# Side-chain swaps in a minibinder against a Trichomonas vaginalis FLYWCH-type protein

The target was a FLYWCH-type domain-containing protein from Trichomonas vaginalis.

Target sequence: MQHPPPDPPCEVDQAIGYLEYSRFVIAAELHGNIRFVKDPQKLSIGTGVLIYHRCEYEGCPAGFKFIKNFDNYIFKSANLTHIHSGPPPQHKNTPTSGTYRAWIKKFLMNHGSPLNATQEVNKTLEIPKDHTCIHMTMKQTAINQLKYYLQQKDLM

Starting binder: GPSREEIIEIYEKQVKNTEKIIKEAKESGDLGEEIIEEYESDLEGQKKIYKFAKENDFEDKYELVKLMQEKGMEARVIELFFDDMPDVDILRKQ

Backbone model:
Amino acid sequence: MQHPPPDPPCEVDQAIGYLEYSRFVIAAELHGNIRFVKDPQKLSIGTGVLIYHRCEYEGCPAGFKFIKNFDNYIFKSANLTHIHSGPPPQHKNTPTSGTYRAWIKKFLMNHGSPLNATQEVNKTLEIPKDHTCIHMTMKQTAINQLKYYLQQKDLM
Amino acid sequence: GPSREEIIEIYEKQVKNTEKIIKEAKESGDLGEEIIEEYESDLEGQKKIYKFAKENDFEDKYELVKLMQEKGMEARVIELFFDDMPDVDILRKQ
């Protein structure tokens, strides 16, 4: 199934919150059926840090940029046109989107049940029930193990 | 928001907890290599924030970030701090 590319999340230089930022990333990943990965960036002065997401296919021009300051994300640019001419990326352990995994972790840290995590995170991120993207999945055993390790941490 | 002393205490605890998680995960094999690498990167950043907070004077997290930027802290570490100290969390307000 092919999902339409998301619209830009807002006007250039306007700020959005973490949820709207995450929904944009997820929609972009669903559209391309691929993960976006963070590219290291130098610190920007006075506006937080530059977050550059690149398609994980080597050489692909698709990507987008935000300036992050705590929970504020200032939109800078997006290119969602993919050109995949190199070998497919290899996933050592998990194909799960980094943004998707972050929301599973967030749900669990806020006392969410591992059994409900996928359903509730998919609803929050507006992921269609009929999607086929492997990057919007996380194995139940991995979710259970993550909950166990989070309970050992005195973070909550 | 948390004070300087509270931030120092948070990161002291986070360093210890992250070290424990990495040790247990490596011994048990429960977590994959990519996830362990993520925790190891977090640990490196947590240690840098801990040391920086102890060595500097500041009143709150906003002042700490400005000092980190002024003194050239890596953007990766500052982003970690943003993630650790969110202003808004929609799941907390359910």
């Amino acid at each position: 199934m092919q999902h339409p590319p998301p619209d830009p999340p807002c006007e250039v230089d306007q700020a959005i919150g973490y949820l709207e930022y995450s929904r944009f990333v997820i929609a972009a990943e669903l559209h391309g059926n691929i993960r976006f990965v963070k590219d290291p960036q130098k610190l920007s002065i006075g506006t937080g840090v530059l977050i550059y997401h690149r398609c994980e296919y080597e050489g692909c021009p698709a990507g987008f940029k935000f300036i992050k300051n705590f929970d504020n994300y200032i939109f800078k640019s997006a290119n969602l046109t993919h050109i995949h001419s190199g070998p497919p990326p290899q996933h050592k352990n998990t194909p799960t989107s980094g943004t998707y995994r972050a929301w599973i972790k967030k749900f669990l840290m806020n006392h969410g049940s591992p059994l409900n995590a996928t359903q509730e995170v998919n609803k929050t991120l507006e992921i269609p029930k009929d999607h086929t993207c492997i990057h919007m999945t996380m194995k139940q055993t991995a979710i259970n193990q993550l909950k166990y390790y989070l309970q050992q941490k005195d973070l909550m | 928001g948390p004070s300087r002393e509270e931030i120092i205490e948070i990161y002291e605890k986070q360093v210890k907890n992250t070290e424990k998680i990495i040790k247990e995960a490596k011994e048990s094999g429960d977590l994959g290599e990519e996830i362990i690498e993520e925790y190891e990167s977090d640990l490196e950043g947590q240690k840098k924030i801990y040391k920086f907070a102890k060595e500097n004077d500041f009143e709150d997290k906003y002042e700490l970030v400005k000092l980190m930027q002024e003194k050239g802290m890596e953007a990766r570490v500052i982003e970690l701090f943003f993630d650790d100290m969110p202003d808004v969390d929609i799941l907390r307000k359910q």

All structures and binding effects described here were computed, not observed in experiments.

## 1. N17Q/I35A/M85R

The N17Q/I35A/M85R mutant was predicted to bind much worse than the starting binder. In helix 4, M85 had rested against the target's F70, whereas arginine only grazed target M156. Q17 gave up asparagine's contact with target K153, although A35 settled against target R101. The binder shifted, and its K61 and V65 also left F70. Disturbing the cover around that aromatic ring was a plausible cost, but no single swap could be blamed.

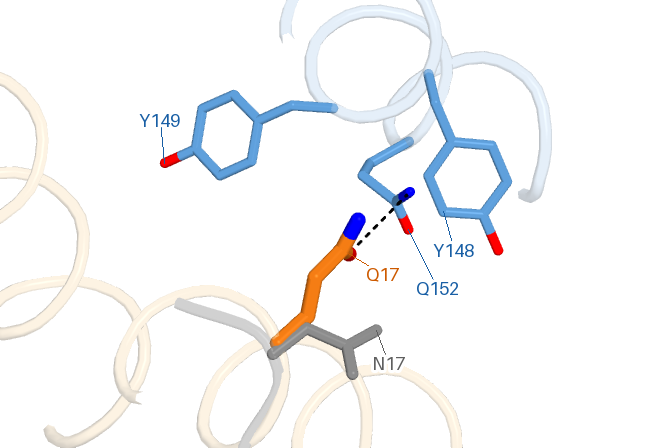
N17Q near target Y148, Y149 and Q152, with the old binder overlaid on the new pose (old side chain gray, new one orange, target residues blue). Here and below, any dashes link polar atoms that lie close in one sampled model; the text counts only contacts that most of the models share.

## 2. G32S/I35D/F82L

With G32S/I35D/F82L, predicted binding was worse. The binder's F82, in helix 4, had lain across target G48, V49, K68, N69 and F70; the smaller leucine reached only F70, and the pose moved. S32 gained contact with target N93 and D35 formed a salt bridge with target R101, but these apparently did not make up for the losses.

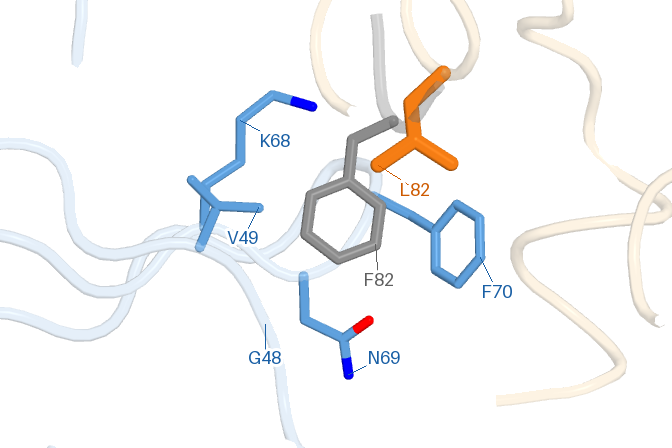
F82L beside target G48, V49, K68, N69 and F70.

## 3. K13R

K13R left predicted binding about the same. The helix 1 lysine had no stable partner, while arginine lay against target M156 and hydrogen-bonded to its backbone. Elsewhere, binder D30 gained a backbone hydrogen bond with target Q145, and binder N17 lost target K153. The starting binder remained the parent sequence.

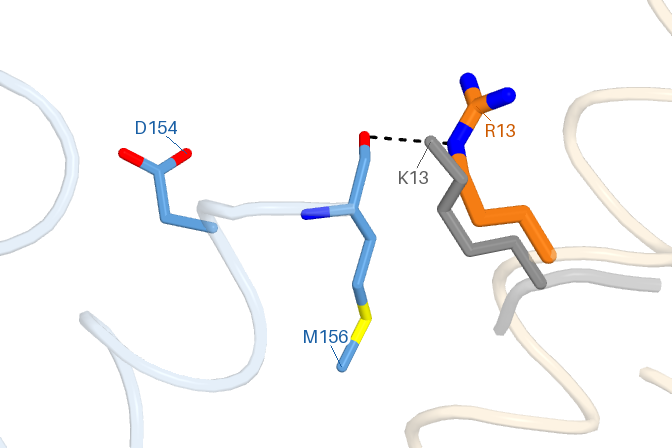
K13R with target D154 and M156.

## 4. Y39W

Y39W was predicted to bind better and became the parent sequence. The tyrosine in helix 2 had only brushed target L146, but tryptophan packed against target Y149. Binder A25 also met Y149, replacing I21 there. The larger indole probably bridged a gap and buried more of the target's aromatic ring.

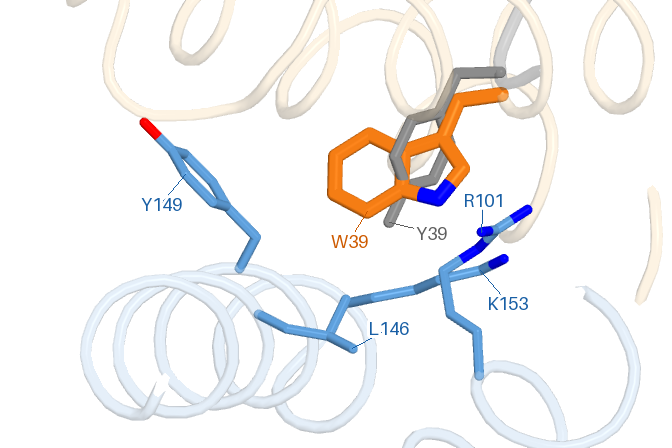
Y39W among target R101, L146, Y149 and K153.

## 5. K61F/P86D/I90Q

The prediction for K61F/P86D/I90Q was much worse binding. K61, in helix 3, had leaned on target F70, as lysine's long hydrocarbon stem allows, but phenylalanine found no lasting partner. D86 formed salt bridges with target K38 and K68, and Q90 hydrogen-bonded to target D71 and K106. These attractive contacts belonged to a different pose, so they could not be read as additions to the existing interface.

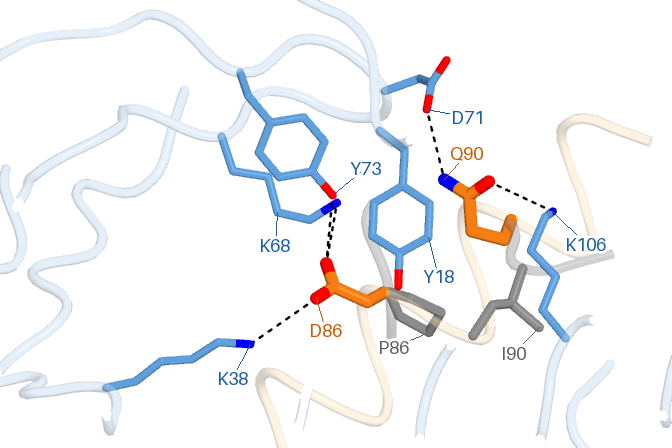
I90Q and P86D with target Y18, K38, K68, D71, Y73 and K106, the old binder overlaid on the new pose.

## 6. Q69N/P86L

Q69N/P86L was predicted to bind better, and both swaps were carried forward. In helix 3, the shorter amide moved its hydrogen bond from the backbone of target G48 to that of G46. In helix 4, leucine pressed against target D71, which proline had hardly reached.

Binder D87 and V88 lost their backbone hydrogen bonds with D71, but D87 gained a salt bridge with target K105, and D87 and L91 both met target M109. Proline lacks a backbone NH and strains helices, so its removal may have let this segment settle differently. Neither swap was tested alone.

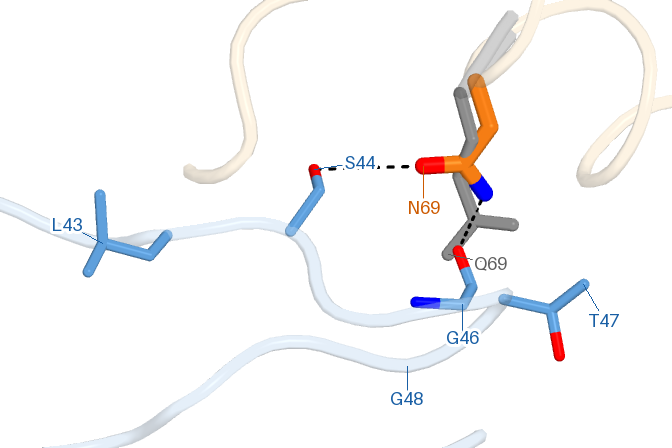
Q69N alongside target L43, S44, G46, T47 and G48.

## 7. K61M/N69T/F82T

Much worse binding was predicted for K61M/N69T/F82T. Binder M61 no longer rested on target F70, and T69 lost the hydrogen bond to target G46. The small, polar T82 left phenylalanine's site for target K38 and P40. With several neighboring anchors changed together, the binder adopted another pose.

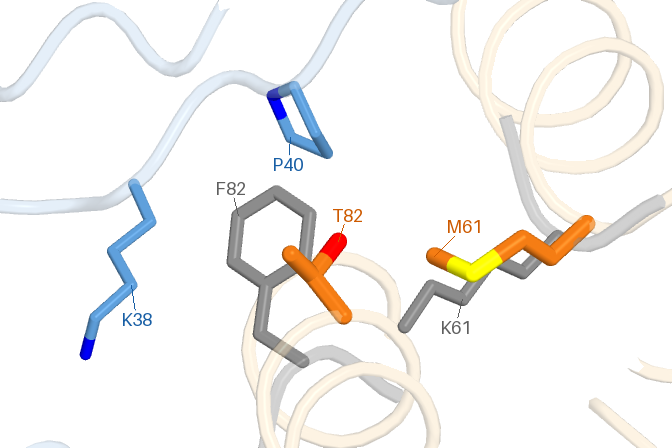
F82T and K61M near target K38 and P40, with the old binder overlaid on the new pose.

## 8. E38M/F82L

The E38M/F82L mutant was predicted to bind worse. Neutral methionine could not keep the salt bridge from binder E38 to target R101, although binder E34 took over that pairing. L82 held on to target K68 and F70 but lost V49 and N69. As in mutant 2, leucine covered less surface than the phenyl ring, which may have contributed to both declines.

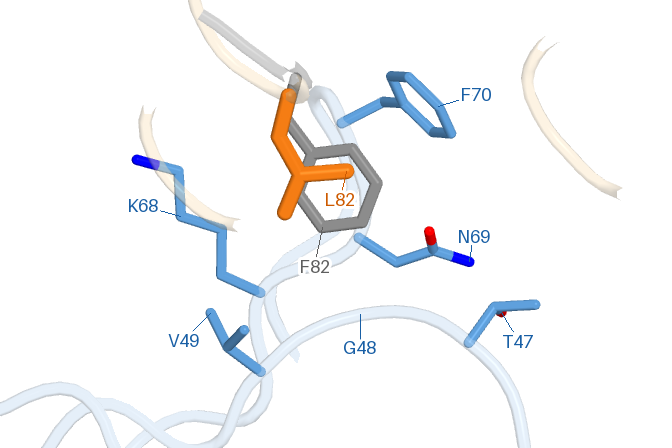
F82L with target T47, G48, V49, K68, N69 and F70.

## 9. E79L/F82W

For E79L/F82W, computed binding was much worse. E79, in helix 4, had paired with target K38 and K68; leucine still packed in that area but could not offset their charges. W82 reached target T47 in place of V49, while binder V65 and F81 came off target F70. The missing acid, an oversized ring crowding its neighbors, or both could have been responsible.

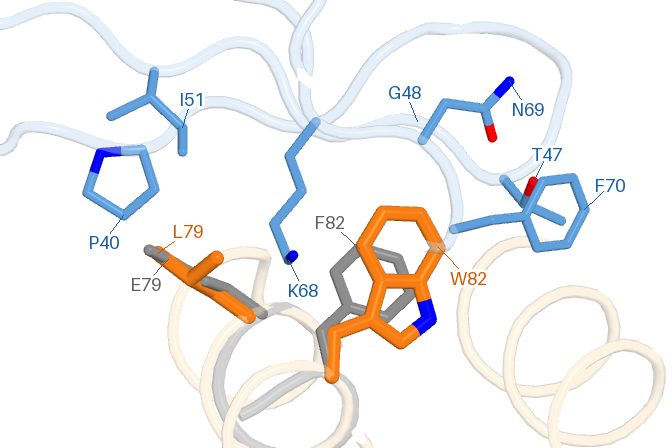
F82W and E79L among target P40, T47, G48, I51, K68, N69 and F70.

## 10. N17H/K61Y/D83Y

N17H/K61Y/D83Y was predicted to bind much worse. Binder N17 had been marginal, but K61 had contacted target F70 and D83 had formed a salt bridge with target K68, a role tyrosine cannot fill. The mutant could not be placed reliably on the target, so there were no new contacts to interpret.

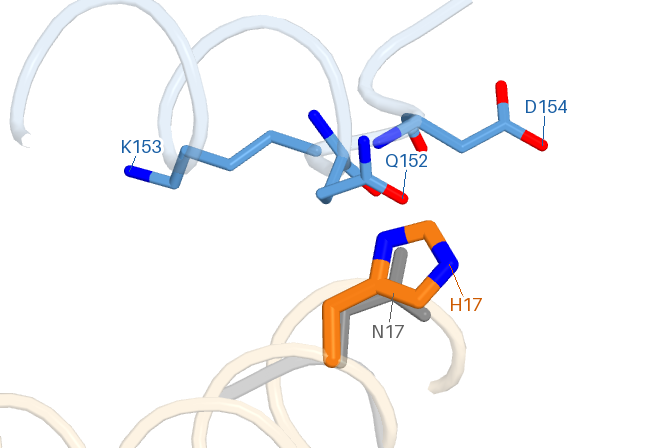
N17H near target Q152, K153 and D154, with the mutant overlaid on the parent sequence's pose.

## 11. K13R

K13R, now on the parent sequence carrying Y39W/Q69N/P86L, again made little difference to predicted binding. Lysine had skimmed target D154 and M156, and arginine skimmed only D154. This position seemed too peripheral for the choice between them to matter.

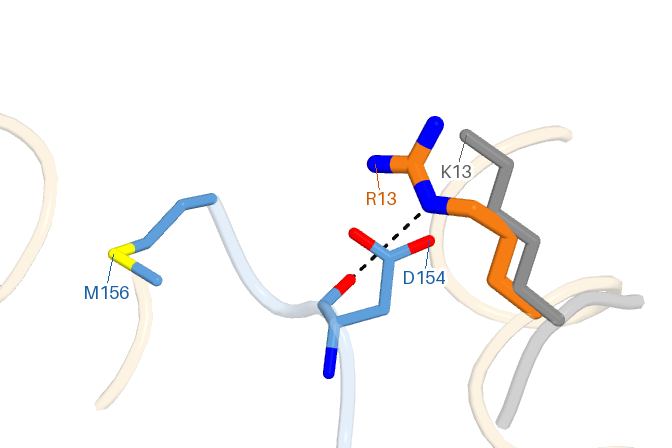
K13R beside target D154 and M156.

## 12. L86Q

Predicted binding was essentially unchanged by L86Q, and leucine stayed. Glutamine dropped the packing against target D71 and only brushed target Y18 and K106. Leucine's own contact was therefore an unlikely explanation for the gain in mutant 6, leaving proline removal, Q69N or both as better candidates.

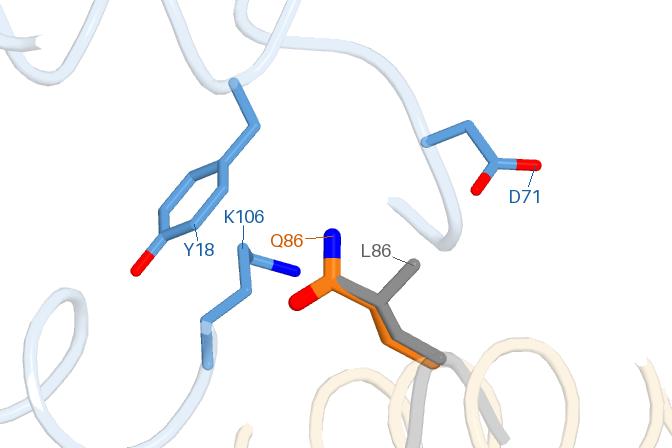
L86Q with target Y18, D71 and K106.

## 13. E79Q/D87F

E79Q/D87F was predicted to bind much worse. Q79 kept glutamate's shape and its packing on target I51 and K68, but lost the salt bridges to K38 and K68. F87 likewise stayed against target M109 while losing aspartate's pairing with K105 and K106. Since packing largely survived, the results suggested that these lysine-rich patches needed negative charge, though the cost could not be divided between the swaps.

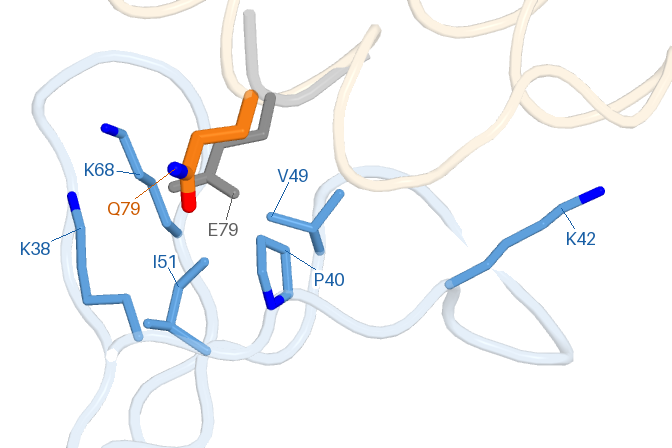
E79Q among target K38, P40, K42, V49, I51 and K68.

## 14. Q14F/N17G/I35Q

Better binding was predicted for Q14F/N17G/I35Q, which became the parent sequence. In helix 1, F14 offered a more hydrophobic partner to target L155, which glutamine had also contacted, and G17 removed a side chain that had done little at the interface. In helix 2, Q35 hydrogen-bonded to target R101 where isoleucine had simply packed. Binder E24 also gained a hydrogen bond to target Y148. Any of these changes could have helped.

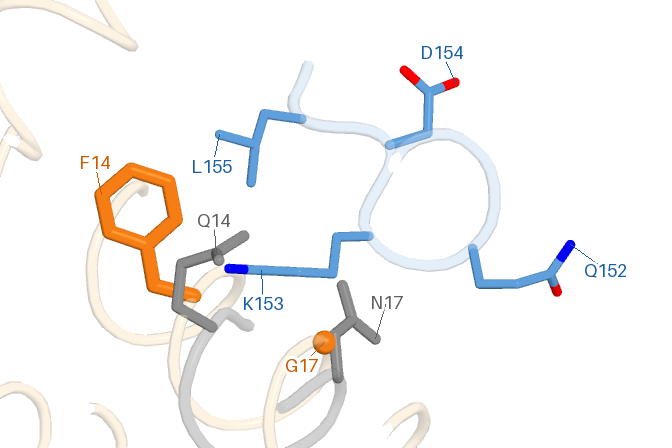
Q14F and N17G near target Q152, K153, D154 and L155.

## 15. F14I/D30E/L91A

The F14I/D30E/L91A mutant was predicted to bind about as well as the parent sequence and was not kept. I14 loosened the contact with target L155, E30 lost the loop aspartate's hydrogen bond to target Y149, and A91 exchanged target M109 and L155 for M156. The contacts did not explain why these losses cost so little.

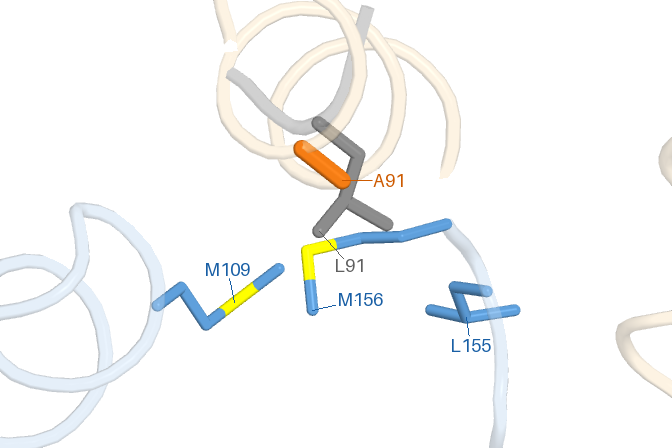
L91A with target M109, L155 and M156.

## 16. F14Y/K66R

F14Y/K66R brought no clear change in predicted binding, and neither swap was retained. Y14 lay against target L155 just as phenylalanine had. R66, in helix 3, made firmer contact with target T47, and binder M73 and I78 picked up target K42. However, binder A75 left target V49 and I90 left target K106, so gains and losses may have canceled.

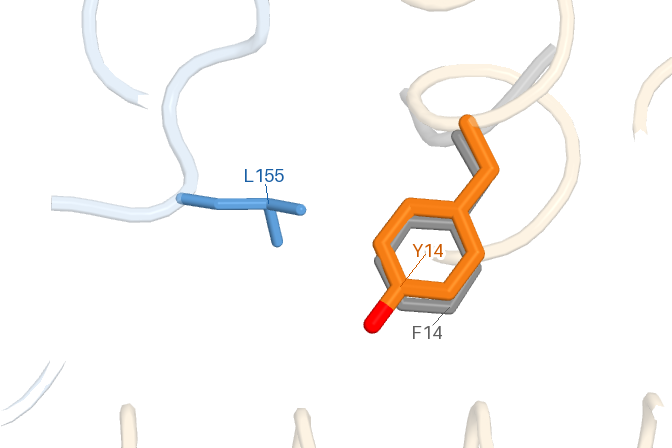
F14Y beside target L155.

## 17. Q35R

With Q35R, predicted binding stayed about level. Arginine replaced the hydrogen bond to target R101 with a nearby positive charge, which would ordinarily repel it. Long, flexible side chains can often accommodate such a mismatch. Glutamine was kept, but its hydrogen bond did not appear essential.

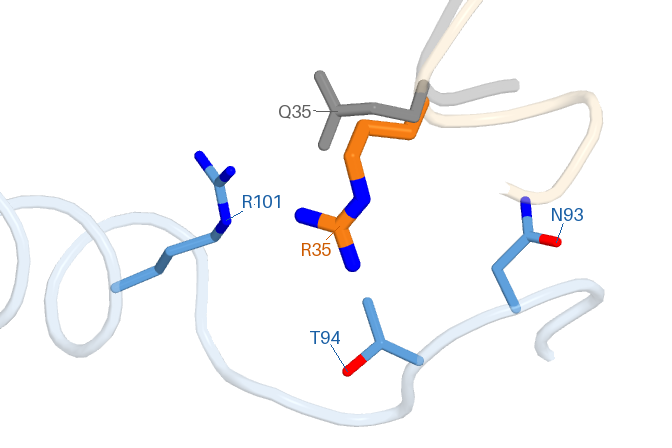
Q35R near target N93, T94 and R101.

## What the predictions favor

The best design was mutant 14, carrying Q14F/N17G/I35Q/Y39W/Q69N/P86L. It was predicted to bind much better than the starting binder, with a confidently modelled interface.

Final binder: GPSREEIIEIYEKFVKGTEKIIKEAKESGDLGEEQIEEWESDLEGQKKIYKFAKENDFEDKYELVKLMNEKGMEARVIELFFDDMLDVDILRKQ

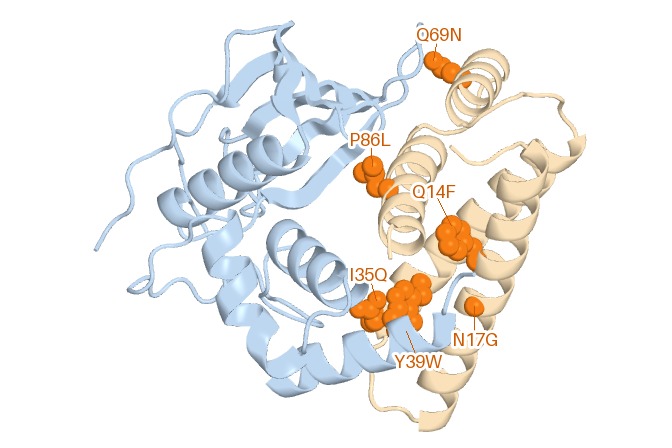
The final complex, with the target pale blue, the binder pale orange and side chains that differ from the start as orange spheres.

The predictions favored covering the target's F70 and Y149 with nonpolar surface. Binder K61, Y62, V65, F81, F82 and M85 surrounded F70, with phenylalanine at 82 also reaching target V49 and K68. At Y149, binder I21, A25 and L31 joined W39, whose tryptophan was the only swap to improve predicted binding on its own.

They also favored acids facing the target's lysines: binder E79 toward K38 and K68, D83 toward K68, and D87 toward K105. Asparagine at binder position 69, bonding to the target backbone, and a helix-compatible residue such as leucine or glutamine at 86 suited the models too. Binder positions 13, 14, 35 and 91 tolerated the alternatives tried in the better-scoring backgrounds.

The changes to avoid were replacing binder K61, F82 or M85 and removing the helix 4 acids. Every such mutant was predicted to bind worse, although each carried other swaps as well. New salt bridges were no guarantee of better predicted binding when the binder moved away from its established contacts.